A nanobody against an anti-anti-sigma factor from Asanoa ferruginea

The nanobody covers a mostly helical surface of the Asanoa ferruginea anti-anti-sigma factor, where exposed hydrophobic side chains lie among a few charged ones and beside a short loop. All structures and binding effects described here are model predictions, not experimental findings.

Target sequence: MAYAAGGNGRISISGDLGASSHLSIAVHRGPSTARVVAIGEVDTNSAEQLGAAVSGVLGGPPTALTIDVAGVTFLDTAGIFVLVRAHIFATDQGSTATVVNCQPPVRRVLEIAGIFLLLTDQ

Starting nanobody: QVQLVESGGGLVQAGGSLRLSCAASGSTFSIAFIGWYRQAPGKQRDFLAVINPGGDTDYADSVKGRFTISRDNAKNTAYLQMNSLKVEDTAVYYCAALVIGGTNRPYWGQGTQVTVSS

In silico complex, binder last:
């Protein structure tokens, strides 16, 4: 699987569709901001794609990262862990990682896990 | 407030094992996500493993199968069992906690050194 492009590139992972998951990711970078847009399902088979895109952004200069999940229709424990570890790592790097545009299924999952406000509060 | 103290680091030969502990003070350990990270000199801090309050886990690909995270809520302690250690595992190891319902700022320990010799 190919990961990050340079600082201004888009990351689009057209990948192995595993058992049942399909996830598309686009990355939009500015000088001190970035947006990772995820569309599809985030599960055990696809969560690493999201994790790689986020790590690519957060591994660079301090960035206000927005993780846009408007197009995410399913999120399981693997997806939750990607979001949690991104939040933890961002604060160590002087960055932020904020989840936005949760649709009802994803919001419910994050609320049940007790982390919706933590991940979405700026 | 939560304070985290790592222990169990030291010198070990390649192929050996170590078990790290992350002892938490405070009443919120049982409702925290706990993560392990490591940092070699001049390098970025790397994710290793994470465990949620219910005991579900995830791992970085580089350590999957060799490292195991666990927790004992009665002792307010998380563990990282590290097997089949390699020289490239040499680093300072840190635990982090993200408390459900608390502030959105994670807590970090001070770190424990692991040195793997050939």
């Amino acid at each position: 699987m190919a990961y990050a492009a340079g600082g201004n590139g888009r990351i689009s992972i057209s990948g192995d569709l595993g058992a049942s998951s399909h996830l598309s990711i686009a990355v939009h970078r500015g000088p001190s901001t970035a947006r990772v847009v995820a569309i599809g399902e985030v599960d055990t088979n696809s969560a690493e794609q999201l994790g790689a895109a986020v790590s690519g952004v957060l591994g660079g200069p301090p960035t206000a990262l927005t993780i846009d999940v408007a197009g995410v229709t399913f999120l399981d424990t693997a997806g939750i862990f990607v979001l949690v570890r991104a939040h933890i790592f961002a604060t160590d790097q002087g960055s932020t990682a904020t989840v936005v545009n949760c649709q009802p299924p994803v919001r419910r999952v994050l609320e049940i896990a007790g982390i919706f406000l933590l991940l979405t509060d700026q | 407030q939560v304070q985290l103290v790592e222990s169990g680091g030291g010198l070990v030969q390649a192929g050996g094992s170590l078990r790290l502990s992350c002892a938490a003070s405070g009443s919120t350990f049982s409702i925290a996500f706990i993560g392990w990270y490591r940092q070699a000199p001049g390098k970025q801090r790397d994710f290793l493993a994470v465990i949620n309050p219910g005991g579900d886990t995830d791992y970085a690909d580089s350590v999957k199968g060799r490292f195991t995270i666990s927790r004992d809520n009665a002792k307010n302690t998380a563990y990282l069992q590290m097997n089949s250690l390699k020289v490239e595992d040499t680093a300072v190891y840190y635990c982090a906690a993200l408390v459900i319902g608390g502030t959105n700022r994670p807590y970090w320990g001070q770190g424990t050194q692991v040195t793997v010799s050939s």

Numbering runs sequentially along each chain, with no antibody scheme. At the start, binder Phe33 in CDR1 lies against target Ile80, Phe81, Val84 and Ile115, and CDR2 gathers around target Phe81. CDR3 covers target His87, Ile88, Thr91, Gly114 and Leu118, while framework Arg45 forms a salt bridge with target Asp92. Each step edits the template, meaning the best design so far, and is compared with it.

The first step changes Thr103 to Tyr in CDR3, and our model estimates that this boosts binding. Threonine only grazes target Leu118, whereas the longer tyrosine rests against target Asp121. Binder Gly101 also gains a backbone hydrogen bond with target Gly114, although binder Phe33 loses target Ile115, and binder Asn104 loses its hydrogen bond to target His87 and its packing on Leu118. The benefit may come from the loop resettling as much as from the ring itself. Tyr103 enters the template.

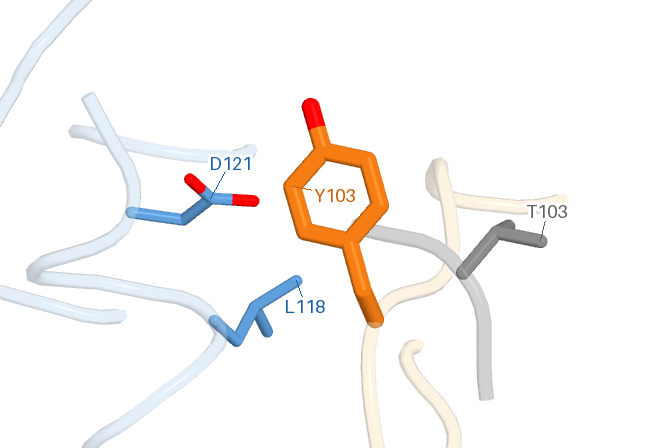
Thr103 to Tyr near target Leu118 and Asp121, with the old side chain gray, the new one orange and target residues blue. Each close-up shows one of several predicted models, with close polar atoms joined by dashes; some don't hold up in repeat predictions, and the text doesn't count them.

Relative to the template, Asp58 to Leu in CDR2 makes the predicted interaction much weaker. Aspartate lies against target Phe81, and with leucine the model finds no reliable binding pose. A hydrophobic residue might seem to suit that ring, but target Arg85 is also nearby and may favor a negative charge.

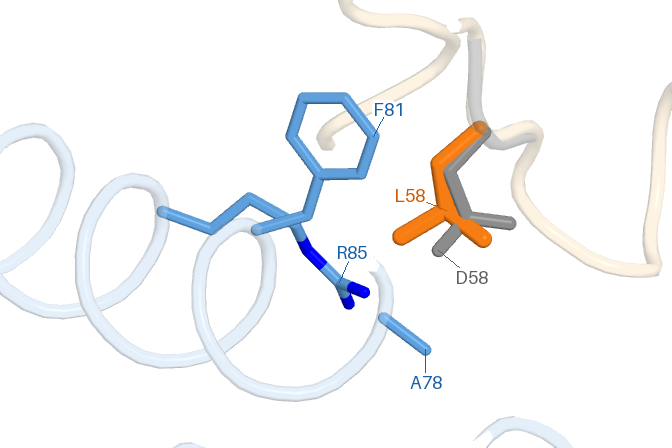
Asp58 to Leu, laid onto the template's pose, with target Ala78, Phe81 and Arg85.

Applied together, Asp56 to Glu and Thr57 to Phe in CDR2, with Asn104 to Leu and Pro106 to Val in CDR3, are predicted to be highly detrimental. In the template, Asp56 meets target Thr77 and Phe81, and Pro106 sits against target His87, Ile88 and Thr91; the other two hardly reach the target. The variant has no dependable pose, and the loss cannot be assigned to one edit.

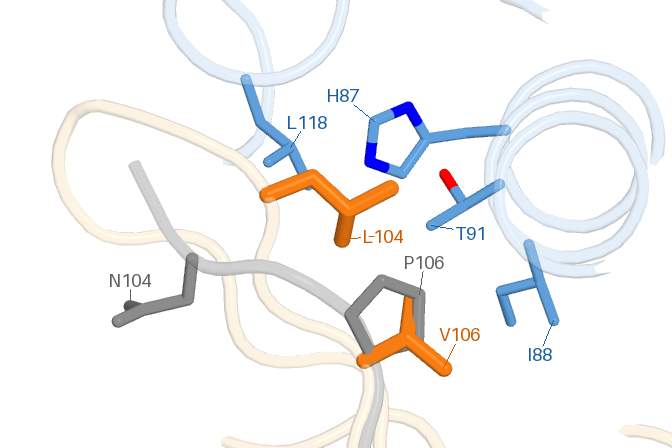
Pro106 to Val and Asn104 to Leu, overlaid on the template's pose, with target His87, Ile88, Thr91 and Leu118.

Per the model, Phe33 to Val in CDR1 sharply lowers affinity. The phenyl ring spans target Ile80, Phe81 and Val84. Valine is hydrophobic too, but probably too short to cover this patch, and no convincing complex emerges.

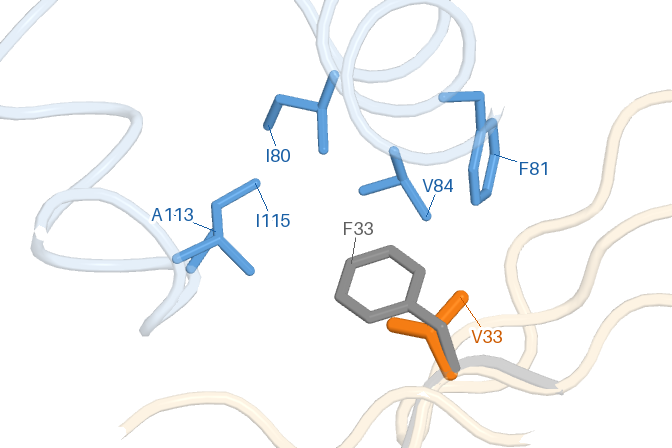
Phe33 to Val, placed on the template's pose, with target Ile80, Phe81, Val84 and Ile115.

With Asp58 to Tyr, the modelled complex seems far more loosely bound. An aromatic ring could in principle stack on target Phe81, yet the pose becomes uncertain. Like leucine, tyrosine removes the charge and adds bulk, and either could be the cause.

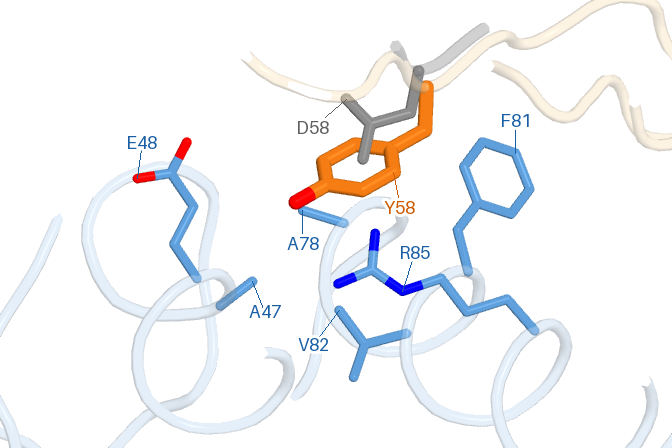
Asp58 to Tyr, with target Glu48, Phe81, Val82 and Arg85.

The next step changes Gly101 to Phe in CDR3, which our model estimates improves binding. The backbone hydrogen bond to target Gly114 persists, and the new ring packs against that residue, whose lack of a side chain plausibly leaves room for a flat group. Binder Phe33 regains target Ile115, and framework Tyr37 gains a hydrogen bond to the backbone of target Arg85. Phe101 is carried forward.

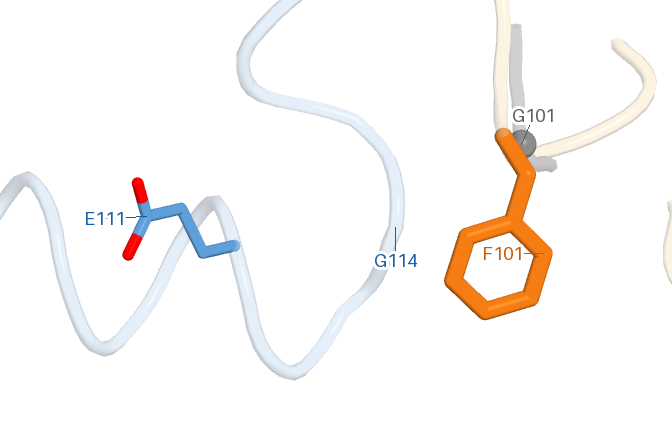
Gly101 to Phe, beside target Glu111 and Gly114.

Against this new template, Leu98 to Asp in CDR3 makes the computed interaction far weaker. Leucine nestles among target His87, Ile88 and Leu118. Aspartate would bury a charge in largely nonpolar surroundings, a likely reason the model cannot place the binder with confidence.

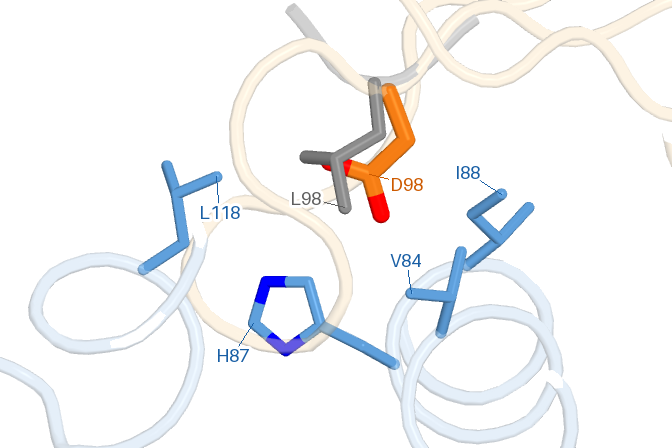
Leu98 to Asp, laid onto the template's pose, with target Val84, His87, Ile88 and Leu118.

At the same position, Leu98 to Pro is predicted to be very damaging to binding, and no reliable pose remains. Proline is nonpolar, but it has less reach toward those target residues and may distort the base of CDR3.

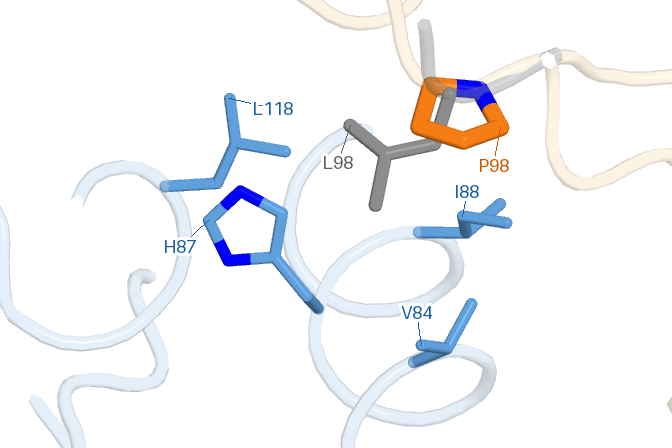
Leu98 to Pro, overlaid on the template's pose, with target Val84, His87, Ile88 and Leu118.

Per the model, Phe33 to Leu, combined with Val99 to Arg, Tyr103 to Arg and Pro106 to Met in CDR3, greatly lowers affinity. Val99 only brushes target Leu118, but Phe33 and Pro106 cover the helical face, and Tyr103 now lies against target Leu117 and Asp121. With no trustworthy pose, this step alone cannot separate lost packing from added charge.

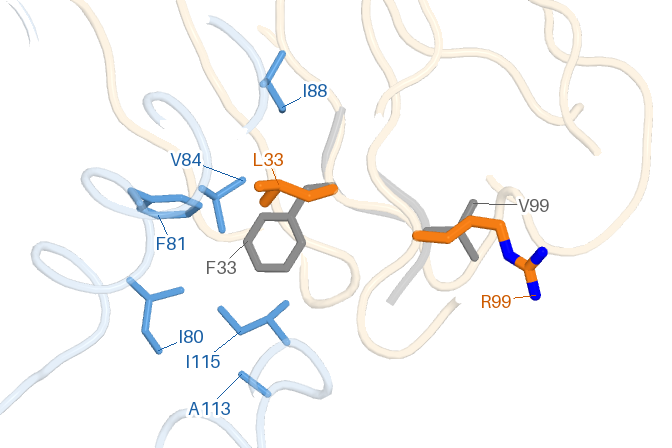
Phe33 to Leu and Val99 to Arg, placed on the template's pose, with target Ile80, Phe81, Val84, Ile88 and Ile115.

With Phe33 to Leu alone, the modelled complex again seems much looser and has no settled pose. This edit is thus enough to account for the previous result. Leucine is larger than valine, but apparently cannot replace a flat ring across target Ile80, Phe81, Val84 and Ile115.

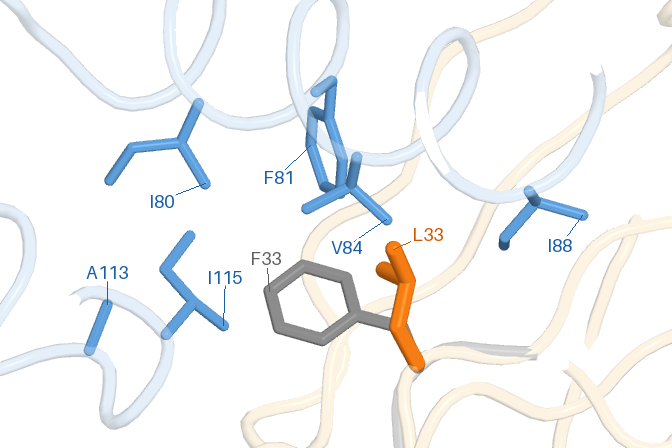
Phe33 to Leu, laid onto the template's pose, with target Ile80, Phe81, Val84 and Ile115.

For Gly102 to Lys in CDR3, our model estimates diminished binding. Glycine skims target Leu117 and Leu118, and lysine skims only Leu118. So small a change in contacts does not explain the result, though the loop may need glycine's flexibility.

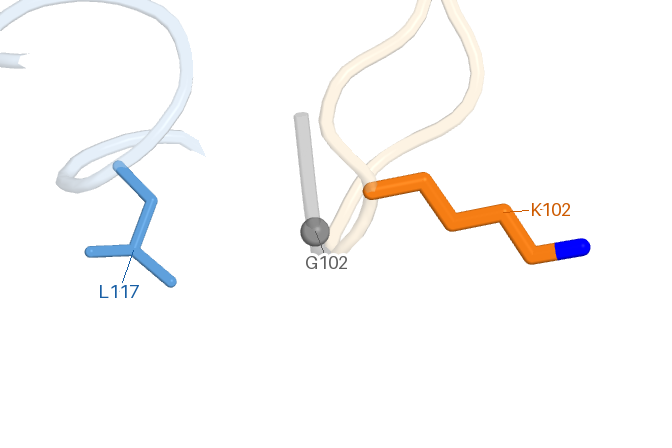
Gly102 to Lys, near target Leu117.

Relative to the template, the combination of Phe33 to Ile, Asp56 to Tyr, Ala96 to Thr and Phe101 to Asp makes the predicted interaction much weaker, with no credible pose. It removes the rings that lie on the target's Phe81 patch and on Gly114. Asp56 also contacts target Phe81, while Ala96, at the start of CDR3, scarcely meets target Ile88. The other substitutions at binder position 33 make that edit a suspect, but it is not isolated here.

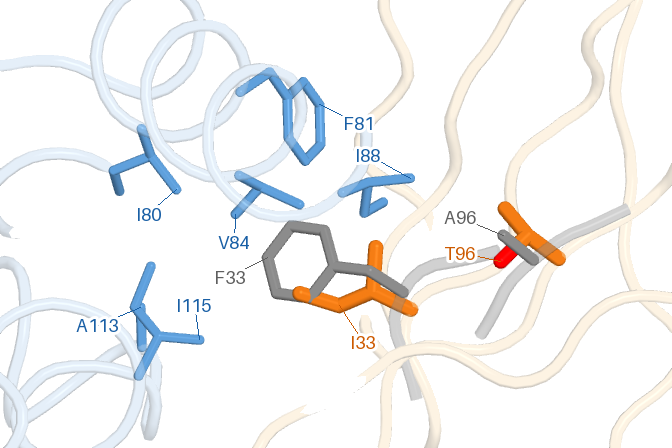
Phe33 to Ile and Ala96 to Thr, with target Ile80, Phe81, Val84, Ile88 and Ile115.

Applied to this binder, Val50 to Phe in CDR2, together with Leu98 to Phe, Ile100 to Leu and Asn104 to Asp in CDR3, is predicted to be strongly detrimental. Val50 contacts target Phe81, Leu98 sits by target Ile88, and Ile100 lies on target Gly114 and Ile115; Asn104 is peripheral. The new rings may crowd an already packed interface, but without a firm pose the cause stays open.

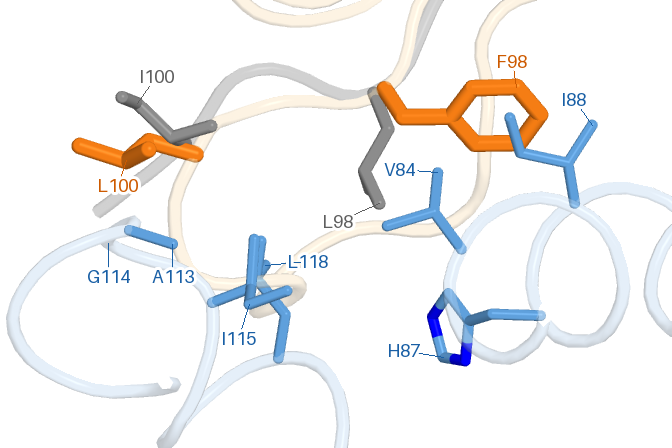
Leu98 to Phe and Ile100 to Leu, overlaid on the template's pose, with target His87, Ile88, Gly114, Ile115 and Leu118.

Per the model, Tyr103 to Asp lowers affinity. Packing against target Leu117 and Asp121 gives way to a glancing contact with Leu118, and the new carboxylate may be repelled by Asp121. Binder Asp56 regains target Thr77, and binder Asn104 its hydrogen bond to target His87. However, the binder's Phe33 and Pro106 lose target Ile115 and His87 respectively, and its Tyr37 loses the bond to target Arg85.

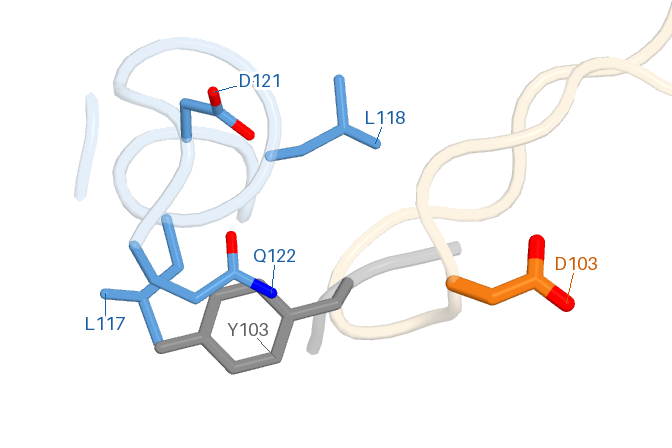
Tyr103 to Asp, with target Leu117, Leu118, Asp121 and Gln122.

With Leu98 to Trp, the computed complex seems far more loosely bound, and its pose is unreliable. The indole is probably too large for the space among target His87, Ile88 and Leu118. Alongside aspartate and proline, this suggests that the site selects for shape as well as hydrophobicity.

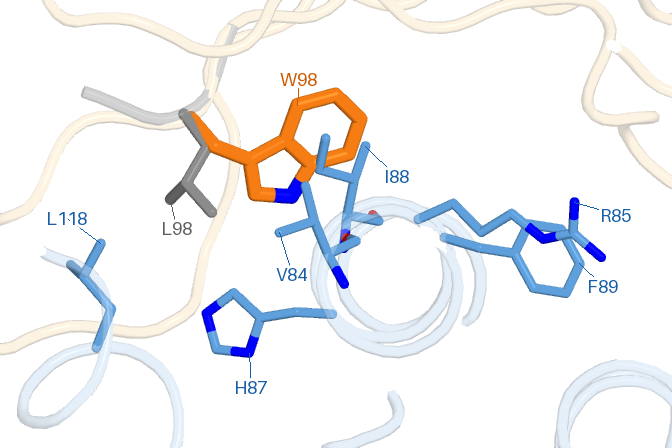
Leu98 to Trp, placed on the template's pose, with target Val84, His87, Ile88 and Leu118.

Another step joins Phe33 to Tyr, Asp58 to Glu, Gly102 to Pro and Tyr103 to Asp, and our model estimates a large loss of binding, with no secure pose. The first two edits are conservative, but add a hydroxyl and a longer acid at positions that contact target Phe81. Proline constrains CDR3, and Asp103 is already unfavorable alone. The step does not show whether Tyr33 or Glu58 would be tolerated singly.

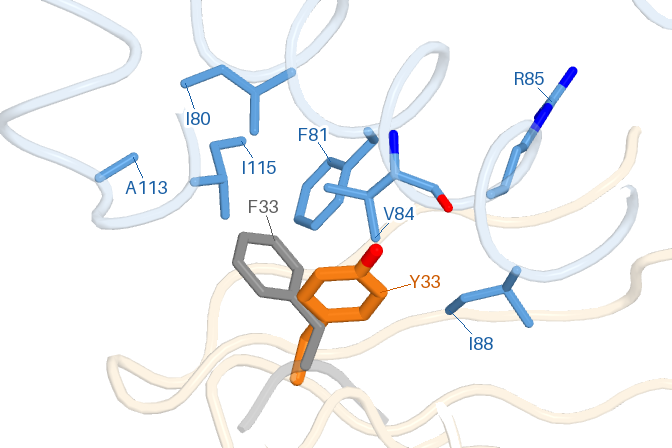
Phe33 to Tyr, laid onto the template's pose, with target Ile80, Phe81, Val84 and Ile115.

Relative to the template, the combination of Val50 to Met, Phe101 to Tyr, Tyr103 to Val and Asn104 to Ser makes the predicted interaction stronger. Where valine meets only target Phe81, the longer, flexible Met50 also reaches Val84 and Arg85. Tyr101 keeps the packing and backbone bond at target Gly114. Val103 has no steady contact, so a ring there is evidently dispensable, and Ser104 just brushes target His87.

Elsewhere, binder Asp58 gains a salt bridge with target Arg85, and binder Asp56 regains target Thr77. Framework Tyr37 loses target Ile88 and its bond to Arg85, and framework Gln44 loses a hydrogen bond to the backbone of target Gly59. Met50 is a plausible contributor to the gain, but no edit is tested alone. All four are kept.

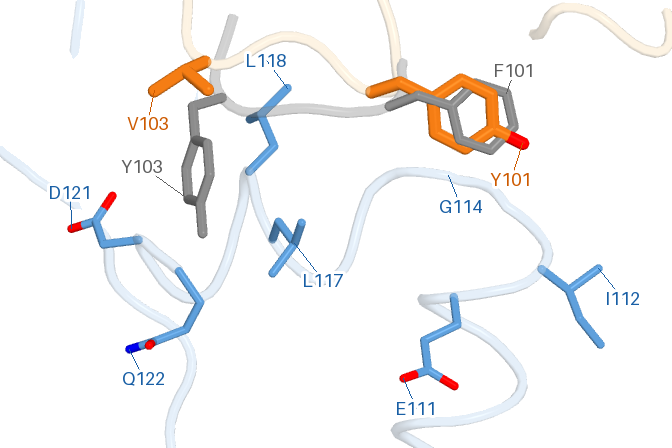
Phe101 to Tyr and Tyr103 to Val, with target Glu111, Gly114, Leu117, Leu118 and Asp121.

This design is the best overall, with a confidently modelled interface and much stronger predicted binding than the start. It differs from the start by Val50 to Met, Gly101 to Tyr, Thr103 to Val and Asn104 to Ser.

Final nanobody: QVQLVESGGGLVQAGGSLRLSCAASGSTFSIAFIGWYRQAPGKQRDFLAMINPGGDTDYADSVKGRFTISRDNAKNTAYLQMNSLKVEDTAVYYCAALVIYGVSRPYWGQGTQVTVSS

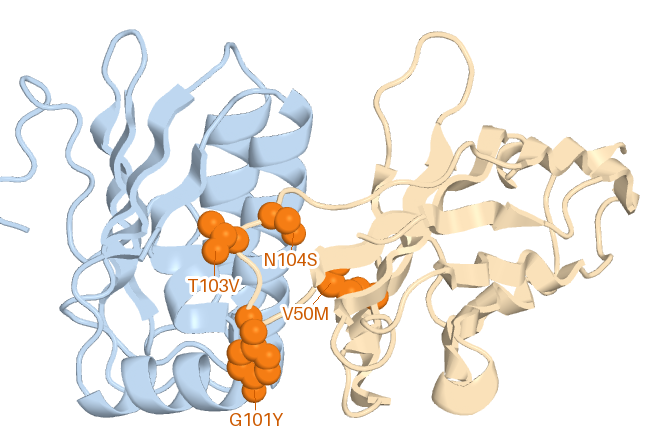
The whole final complex, with the target pale blue, the binder pale orange and side chains that differ from the start as orange spheres.

For this target, the predictions favor a closely fitted hydrophobic core: binder Phe33 across target Ile80, Phe81 and Val84, and binder Leu98 among target His87, Ile88 and Leu118. They also favor Asp58 beside target Arg85, and an aromatic residue at binder position 101 with its backbone bonded to target Gly114. Met50 fits the best design, though its own contribution is unresolved. That design also keeps binder Pro106 and Trp108 on target Ile88, and the salt bridge from binder Arg45 to target Asp92. Binder Asp61 remains near the like charge of target Glu48, a pairing no step tests.

The predictions argue against smaller aliphatic residues at binder position 33, against charge, proline or a bulky ring at 98, and against Leu or Tyr at 58. The rim of CDR3 appears more forgiving, but Lys102 and Asp103 are both predicted to weaken binding.